# Side-chain preferences of a minibinder against Stage V sporulation protein AE

A phenylalanine on a loop of Stage V sporulation protein AE, from Bacillaceae, offers a binder an aromatic face right beside a charged arginine. The site around it consists mostly of loops, and the starting binder, 64 residues long, meets it with two helices. All structures and binding effects described here are computed predictions, not experimental findings.

Target sequence: MSRRKVILITDGDESALKAIEHVARELGGRCISQSWGNPSHLTGEEIVKLILKTPYDPVLVMFDDCGFRLEGPGEAAMRHVANDPAIDVLGVIAVASSSHYHEWTKVDVSIDRFGELTEYGVDKYGVADLEIGRMNGDTVYILDELDLPIVVGIGDIGKMGGADAVEIGAPITRRAVEYILERSGYHE

Starting binder: SSARLFLIGEYIFTINTNKDREAGLLDGLANASAKSNKKYYRDKIKLARKFIRKYQRALAKARQ

A model of the two together, with the target as the first chain:
Amino acid sequence: MSRRKVILITDGDESALKAIEHVARELGGRCISQSWGNPSHLTGEEIVKLILKTPYDPVLVMFDDCGFRLEGPGEAAMRHVANDPAIDVLGVIAVASSSHYHEWTKVDVSIDRFGELTEYGVDKYGVADLEIGRMNGDTVYILDELDLPIVVGIGDIGKMGGADAVEIGAPITRRAVEYILERSGYHE
Amino acid sequence: SSARLFLIGEYIFTINTNKDREAGLLDGLANASAKSNKKYYRDKIKLARKFIRKYQRALAKARQ
């Protein structure tokens, strides 16, 4: 039995949930909507059970630490999901943040508010910032410790001052998901 | 067209974001005491200005 193909997402509010649900369905996958919350009320074990029940790929999963500086409940759940042998993590979407307490993470690439790849990080509006290969985000503390195939940075999902609005198809979020699918060889 | 007007707005927003970054970096440079800190600020200021010029050119093209 092949492992379930999953994309992890480091942040999200209700606006992000709607955008991710939209993108997932358009791409033939599903979002684990029950993991949404601030803080999330599901453990990594419970999230794995939900992933294994869905008959669709890819499965998009959001995590949120509620502003914890170090590994919070969202990051603990992410670590559990990423380490489960039934799960094939295709990549991670790291969401930029300007929250009171935030962490730096390495990114392999970012996608700006124009939908273009950049070697720089991005801010929460999707504007390429002044740092090569890293960005500042919430719920990103453990990403450098996990053995992840690819980490893609983007701005606030479903927002970015309208550039990622669900009403126009959440094009930046969609681009990030498509990029991970392409780099993972998902369509081969 | 509305697609062109949207794109013009996006360039203006991006230019203004980098101008705000430049302003903060100039303030940081003015308060930096160590030579290595001054170099950090100067390098980042140059990058912010490069982004500003890039999007100013894109904006000019979009307005034609």
């Amino acid at each position: 039995m092949s492992r379930r193909k999953v994309i992890l997402i480091t942040d999200g509010d209700e606006s992000a949930l709607k955008a991710i649900e939209h993108v997932a369905r358009e791409l033939g996958g599903r979002c684990i909507s029950q993991s949404w919350g601030n803080p999330s009320h599901l453990t990594g074990e419970e999230i794995v059970k939900l992933i294994l029940k869905t008959p669709y790929d890819p499965v998009l999963v959001m995590f949120d630490d509620c502003g914890f500086r170090l590994e919070g409940p969202g990051e603990a759940a992410m670590r559990h999901v990423a380490n489960d042998p039934a799960i094939d993590v295709l990549g991670v979407i790291a969401v930029a943040s300007s929250s009171h307490y935030h962490e730096w993470t390495k990114v392999d690439v970012s996608i700006d508010r124009f939908g273009e790849l950049t070697e720089y990080g991005v801010d929460k509006y999707g504007v390429a910032d002044l740092e090569i290969g890293r960005m500042n985000g919430d719920t990103v503390y453990i990403l450098d410790e996990l053995d992840l195939p690819i980490v893609v940075g983007i701005g606030d999902i479903g927002k970015m001052g309208g550039a990622d609005a669900v009403e126009i198809g959440a094009p930046i979020t969609r681009r990030a998901v498509e990029y991970i699918l392409e780099r993972s060889g998902y369509h081969e | 067209s509305s697609a062109r007007l949207f794109l013009i707005g996006e360039y203006i927003f991006t230019i203004n974001t980098n101008k705000d970054r430049e302003a903060g970096l100039l303030d940081g440079l003015a308060n930096a005491s160590a030579k290595s800190n001054k170099k950090y600020y100067r390098d980042k200021i140059k990058l912010a200005r490069k982004f500003i010029r890039k999007y100013q050119r894109a904006l000019a093209k979009a307005r034609q």

Each design mutates the incumbent, the best binder up to that point. Residues numbered above 100 belong to the target, and all others named here belong to the binder.

## 1. Positions 43, 51 and 61

In terms of predicted binding, mutating Asp43 to Glu, Phe51 to Arg and Lys61 to Glu makes the binder inferior to the starting design. On the second helix, Phe51 rests against target Tyr120, Ala128 and Leu130. Arginine keeps only the Ala128 packing but hydrogen-bonds to the backbone of Ala128 and Asp129. Binder Ala48 also loses Leu130, and Arg21 loses Asp129. Thinner packing may be responsible, although positions 43 and 61, which make no lasting contact, could contribute.

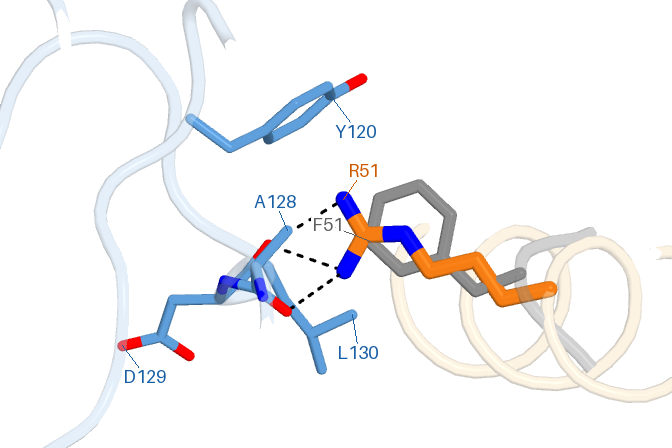
Phe51 to Arg near Tyr120, Ala128, Asp129 and Leu130, with the old side chain gray, the new one orange and target residues blue. These views use one predicted model apiece and draw its polar contacts as dashes; the text goes by what most predictions agree on, which may be fewer bonds.

## 2. Positions 10, 21 and 55

Carrying Glu10 to His, Arg21 to Glu and Tyr55 to Met, the binder is predicted to bind far worse than the incumbent. It cannot be placed reliably on the target. Originally, Glu10 forms a salt bridge with Arg113, Arg21 forms one with Asp123, and Tyr55 lies against Phe114. The charge reversal is a plausible cause, since Glu21 would face the acidic Asp123 and Asp129.

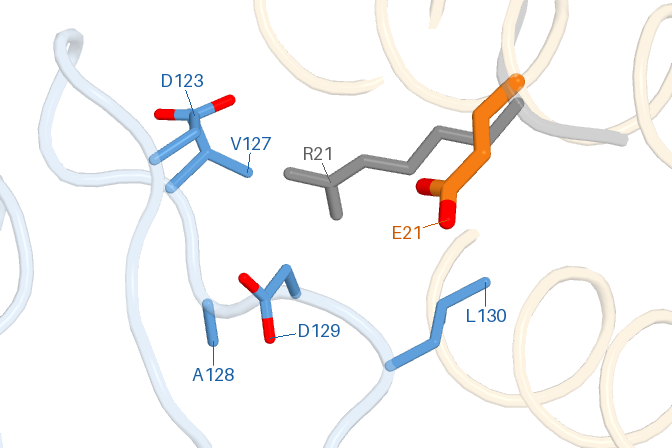
Arg21 to Glu, superimposed on the earlier pose, near target Asp123, Val127 and Asp129.

## 3. Positions 17 and 44

Predicted affinity after mutating Thr17 to Phe and Lys44 to Trp is greatly reduced. In the incumbent, Thr17 touches Val127, while Lys44 pairs with Glu131, leans on Leu130 and hydrogen-bonds to its backbone. Tryptophan forfeits the charge pair, and either ring may be too bulky, but no dependable complex emerges to show this.

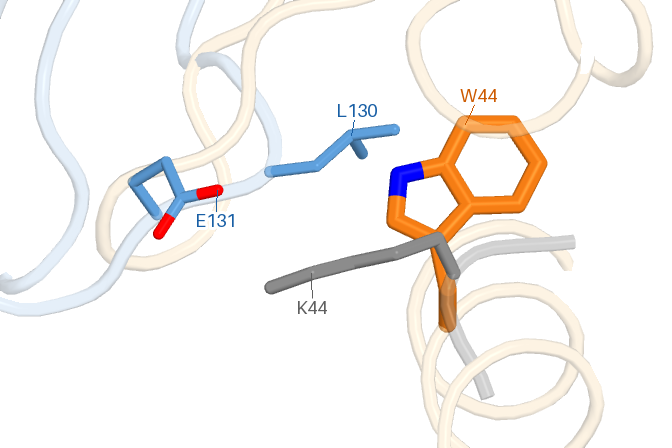
Lys44 to Trp, superimposed on the earlier pose, beside target Leu130 and Glu131.

## 4. Positions 14 and 44

For binding the target, mutating Thr14 to Trp and Lys44 to Leu is expected to make the binder far inferior to the incumbent. Its position on the target becomes uncertain. Thr14 only grazes Arg113, Phe114 and Val127, yet light contact need not mean room for an indole ring. Leucine, meanwhile, cannot reproduce the polar bonds of Lys44.

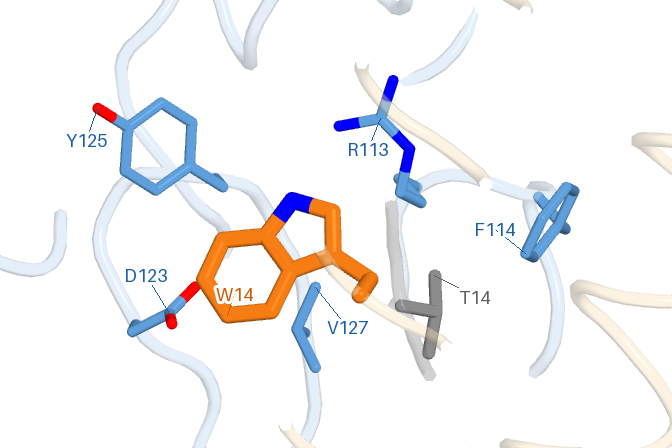
Thr14 to Trp among target Arg113, Phe114, Tyr125 and Val127.

## 5. Positions 7, 51 and 55

With Leu7 to Ile, Phe51 to Gln and Tyr55 to Leu, the modelled binder binds worse than the incumbent. Ile7 preserves the contact with Phe114, but Leu55 loses it, and Gln51 holds none of the former partners Tyr120, Ala128 and Leu130. Binder Arg21 and Ala48 also part from Leu130. Removing both aromatic rings probably leaves hydrophobic target surface uncovered.

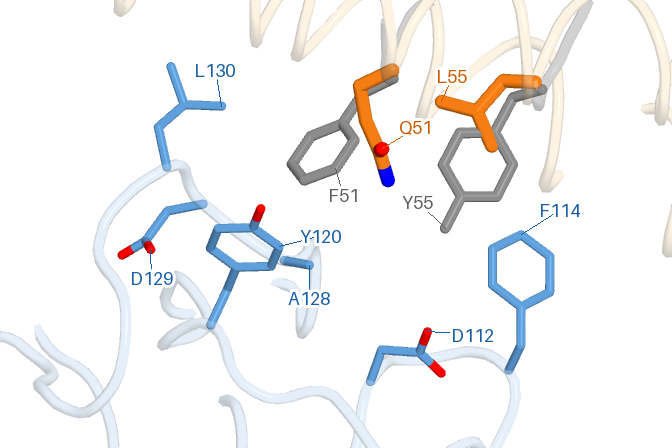
Phe51 to Gln and Tyr55 to Leu opposite target Phe114, Tyr120, Ala128 and Leu130.

## 6. Positions 13 and 51

Computed affinity after mutating Phe13 to Tyr and Phe51 to Tyr is sharply reduced. Phe13 ordinarily sits against Arg113, Tyr125 and Val127, and Phe51 against the patch around Leu130. Each ring gains only a hydroxyl, which can be costly to bury without a hydrogen-bond partner. With no trustworthy bound structure, that explanation remains conjecture.

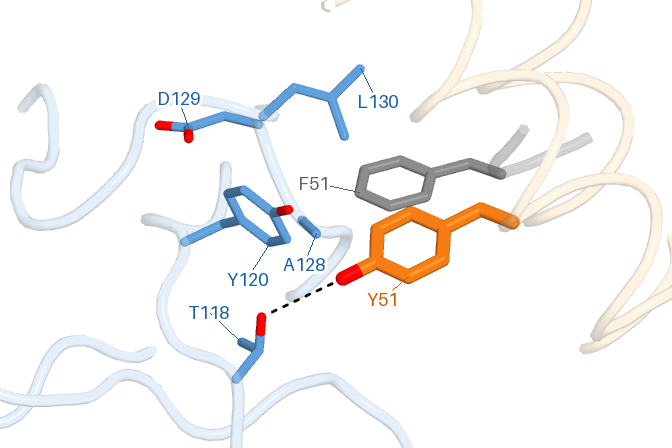
Phe51 to Tyr beside target Tyr120, Ala128 and Leu130.

## 7. Positions 10, 18 and 21

In terms of modelled binding, mutating Glu10 to Met, Asn18 to Leu and Arg21 to Lys makes the binder superior to the incumbent. All three lie on the first helix. Met10 gives up the salt bridge to Arg113 but nestles against Arg113, Phe114 and Ala163, and its backbone hydrogen-bonds to Arg113. Leu18 settles onto Val127, which asparagine merely brushed. Lys21 lacks arginine's bonds to the target backbone but pairs with Asp129 as well as Asp123.

Nearby, Thr14 gains a hydrogen bond to Arg113 and contact with Val127, and Phe13 exchanges Val127 for Gly161. Better nonpolar coverage and charge pairing plausibly outweigh the loss of the Lys44 hydrogen bond and Ala48 contact at Leu130, though no mutation can be credited alone. All three are carried forward.

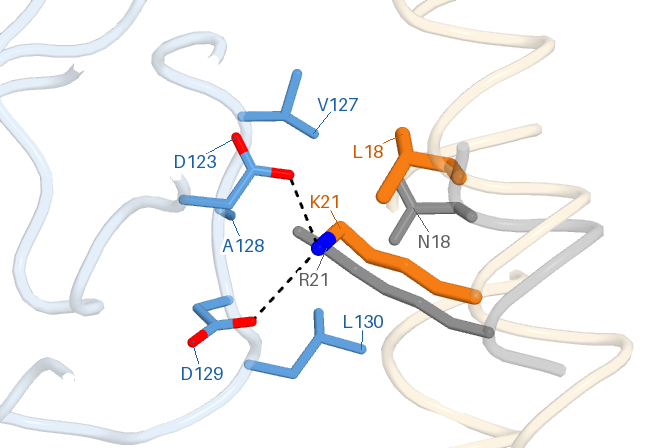
Arg21 to Lys and Asn18 to Leu near target Asp123, Val127 and Asp129.

## 8. Positions 21 and 44

Carrying Lys21 to Tyr and Lys44 to Met, the binder is expected to bind worse than the new incumbent. Tyr21 only skims Asp129, and Met44 retains Leu130 but cannot pair with Glu131. The lost salt bridges to Asp123, Asp129 and Glu131 suggest that this acidic stretch favors positive partners.

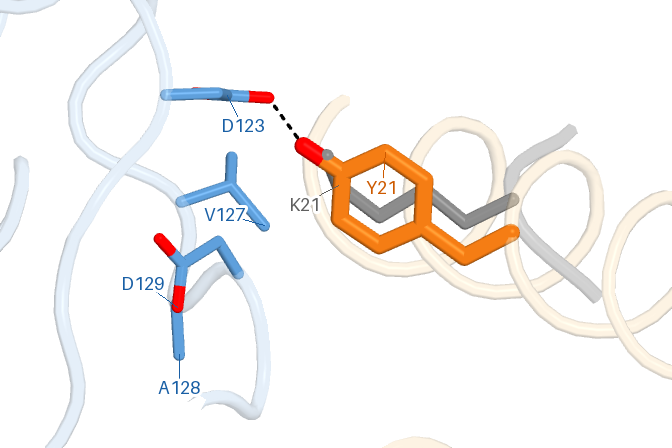
Lys21 to Tyr near target Asp123, Val127 and Asp129.

## 9. Positions 47 and 48

Predicted affinity after mutating Leu47 to Tyr and Ala48 to Thr is reduced. Leu47 spans Tyr120 and Leu130 from the second helix, whereas tyrosine keeps only Leu130. Thr48 is as marginal a neighbor of Leu130 as alanine was. The larger, more polar pair thus appears to surrender packing without compensation.

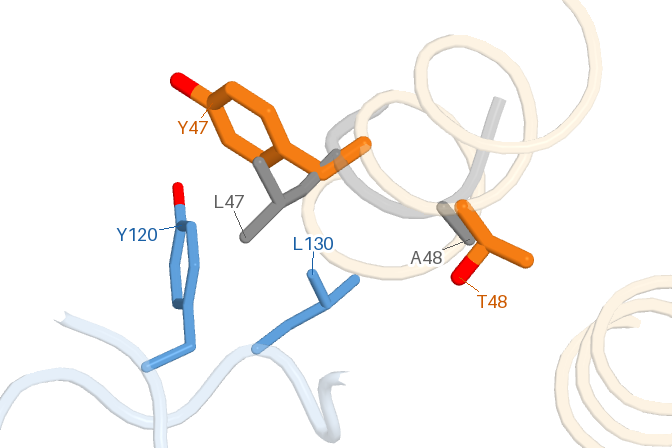
Leu47 to Tyr and Ala48 to Thr opposite target Tyr120 and Leu130.

## 10. Positions 21 and 48

As a partner for the target, the binder with Lys21 to Asn and Ala48 to Met is predicted to be inferior to the incumbent. Met48 does reach Leu130, but the short, neutral Asn21 abandons both aspartates. Binder Leu7 also loses Phe114, and Phe51 loses Ala128. These losses may mask any benefit at position 48.

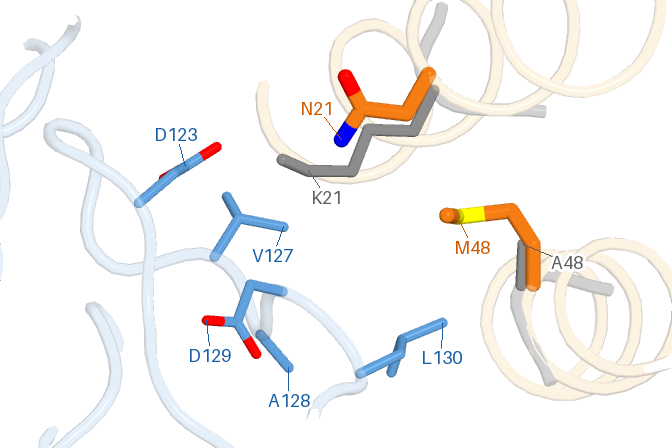
Lys21 to Asn and Ala48 to Met near target Asp123, Asp129 and Leu130.

## 11. Positions 6, 21 and 33

Carrying Phe6 to Tyr, Lys21 to Arg and Ser33 to Thr, the modelled binder binds much like the incumbent, which is retained. Position 6 stays at the fringe near Gly162 and Ile168, and loop position 33 makes no stable contact. Arg21 keeps the Asp123 salt bridge and trades that with Asp129 for Leu130 packing and a bond to the Ala128 backbone. Lys44 regains its hydrogen bond to Leu130. Either positive residue seems acceptable at position 21.

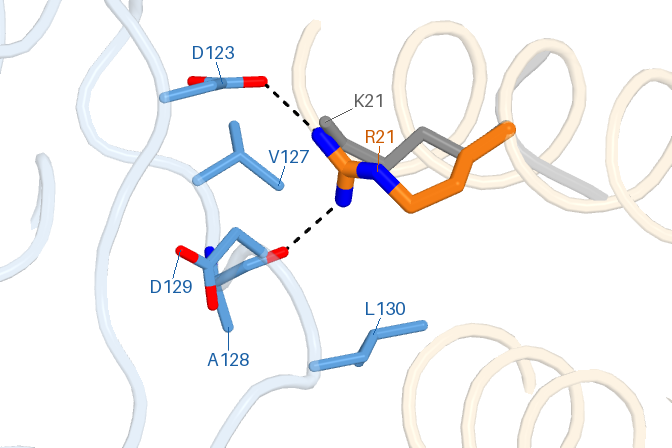
Lys21 to Arg among target Asp123, Ala128, Asp129 and Leu130.

## 12. Positions 40, 44 and 51

Expected affinity after mutating Tyr40 to Phe, Lys44 to Ile and Phe51 to His is reduced. Target Glu131 loses both its hydrogen bond from Tyr40 and its salt bridge with Lys44, although Ile44 still touches Leu130. His51 keeps Tyr120 and Leu130 but not Ala128. Depriving the glutamate of its polar partners is a likely contributor.

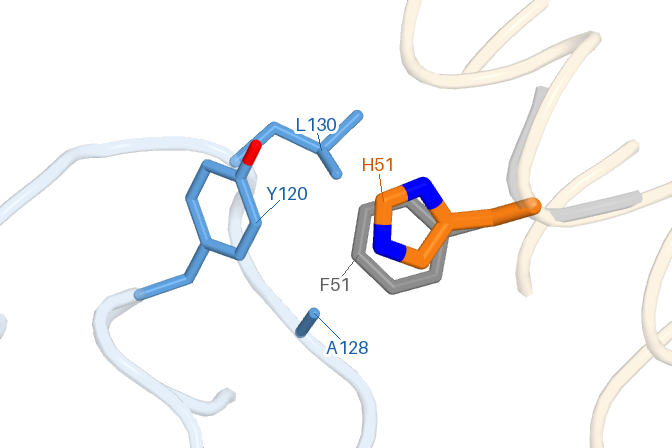
Phe51 to His beside target Tyr120, Ala128 and Leu130.

## 13. Positions 14 and 21

In terms of computed binding, mutating Thr14 to Met and Lys21 to Glu makes the binder far inferior to the incumbent. No reliable bound arrangement is found. Methionine lacks the hydroxyl of Thr14, a residue bonded to Arg113, and may crowd Phe114 and Val127. Glu21 again brings negative charge toward the aspartates, presumably turning attraction into repulsion.

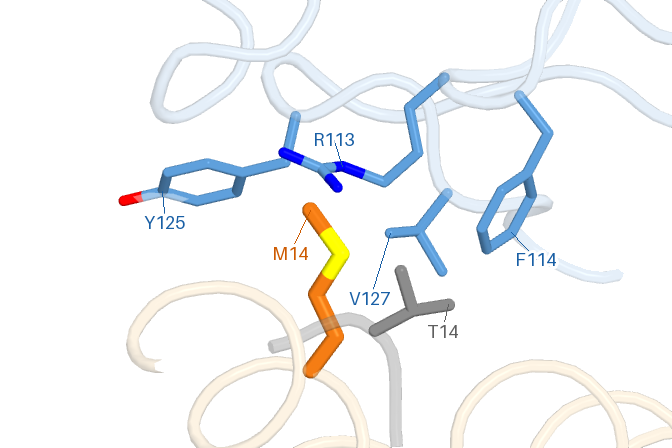
Thr14 to Met among target Arg113, Phe114, Tyr125 and Val127.

## 14. Positions 48 and 51

With Ala48 to Ile and Phe51 to Arg, the binder is predicted to bind better than the incumbent. Ile48 closes onto Leu130, which alanine scarcely reached. Arg51 exchanges the ring's contacts with Tyr120 and Leu130 for hydrogen bonds to the backbone of Ala128 and Asp129. Leu130 also gains binder Leu25 and a hydrogen bond from Lys44, though it loses Leu47. Elsewhere, Leu7 leaves Phe114 and Lys21 leaves Val127.

Arg51 makes the same bonds in design 1, which fares worse. Arginine may pay off only when another side chain covers Leu130, although the two designs differ elsewhere too. Both mutations are carried forward.

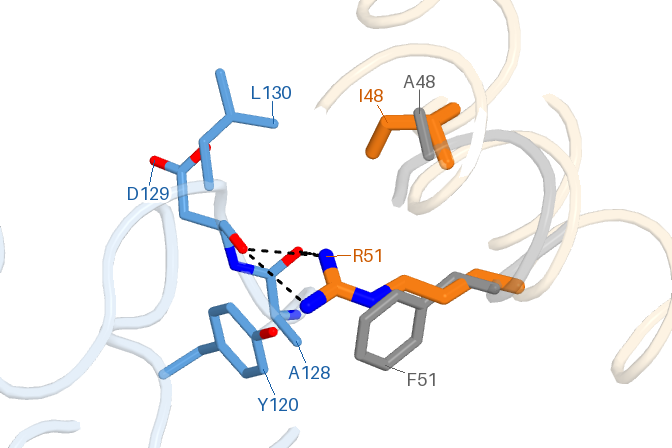
Phe51 to Arg and Ala48 to Ile opposite target Tyr120, Ala128, Asp129 and Leu130.

## 15. Positions 17 and 47

Modelled affinity after mutating Thr17 to Lys and Leu47 to Lys falls far below that of the new incumbent. Lys17 loses Val127, and Lys47 leaves Tyr120 for a salt bridge with Glu119. The links from Lys21 to Asp129, Leu25 to Leu130 and Tyr40 to Glu131 also disappear. A new charge pair apparently cannot repay such widespread disruption.

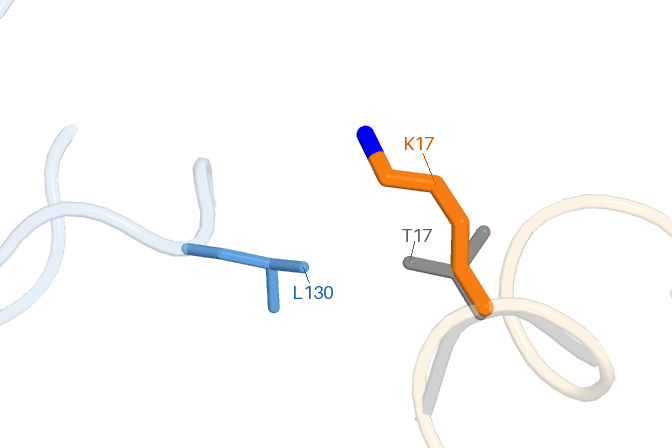
Thr17 to Lys with target Leu130, the old binder superimposed on the new pose.

## 16. Positions 14 and 51

For binding the target, mutating Thr14 to Tyr and Arg51 to Ile is predicted to make the binder far inferior to the incumbent. The complex is too uncertain to interpret. Isoleucine cannot supply arginine's hydrogen bonds to the target backbone, and tyrosine probably overfills the space beside Arg113, Phe114 and Val127. Every enlargement of Thr14 accompanies a large decline, though always alongside another mutation.

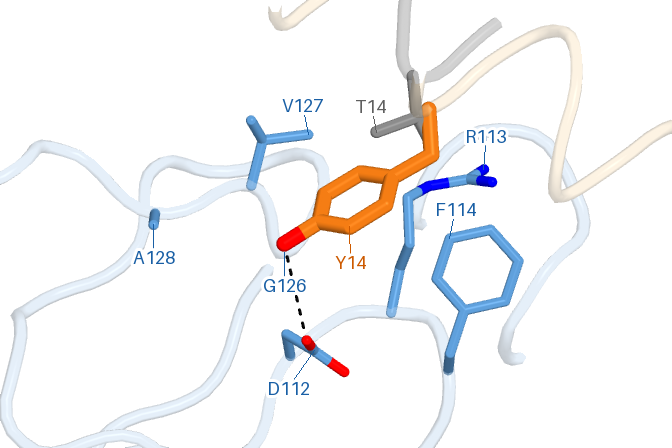
Thr14 to Tyr near target Arg113, Phe114 and Val127.

## 17. Positions 25, 44 and 51

Carrying Leu25 to Met, Lys44 to Asn and Arg51 to Tyr, the binder is expected to bind far worse than the incumbent. Met25 loses Leu130, and Asn44 hardly reaches it and forms no salt bridge with Glu131. Tyr51 lies against Tyr120 and Leu130 without arginine's hydrogen bonds, while Leu47 loses Tyr120. Although Lys21 recovers Val127, the hold on Ala128 through Glu131 seems largely undone.

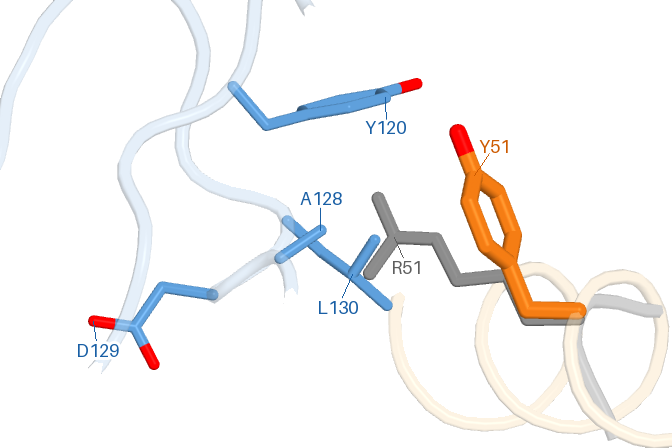
Arg51 to Tyr beside target Tyr120, Ala128, Asp129 and Leu130.

## What the predictions favor

Design 14 is the best overall and is predicted to bind far better than the start. It combines Glu10 to Met, Asn18 to Leu, Arg21 to Lys, Ala48 to Ile and Phe51 to Arg.

Final binder: SSARLFLIGMYIFTINTLKDKEAGLLDGLANASAKSNKKYYRDKIKLIRKRIRKYQRALAKARQ

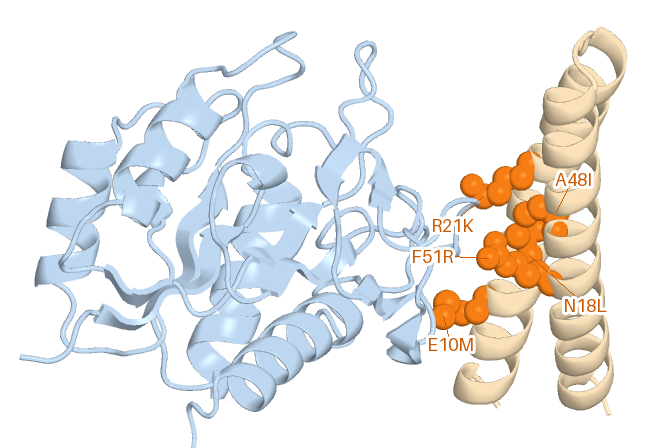
The final complex, with the target pale blue, the binder pale orange and side chains that differ from the start as orange spheres.

Around target Arg113, Phe114 and Val127, the predictions favor uncharged, closely fitting side chains: Met10, Tyr11, Phe13, Leu18 and Tyr55, with compact threonines at 14 and 17. The acidic residues call for lysine or arginine at 21, facing Asp123 and Asp129, and for Lys44 and Tyr40 beside Glu131. Aliphatic Leu25 and Ile48 cover Leu130 and Leu47 covers Tyr120, and in that setting Arg51 is favored as a hydrogen-bond donor to the target backbone.

Because the mutations come in groups, preferences at single positions remain inferences. With that reservation, the predictions argue against bulk at 14 or 17, neutral or acidic residues at 21, loss of the positive charge at 44, and polar replacements that leave Phe114, Tyr120 or Leu130 less well covered.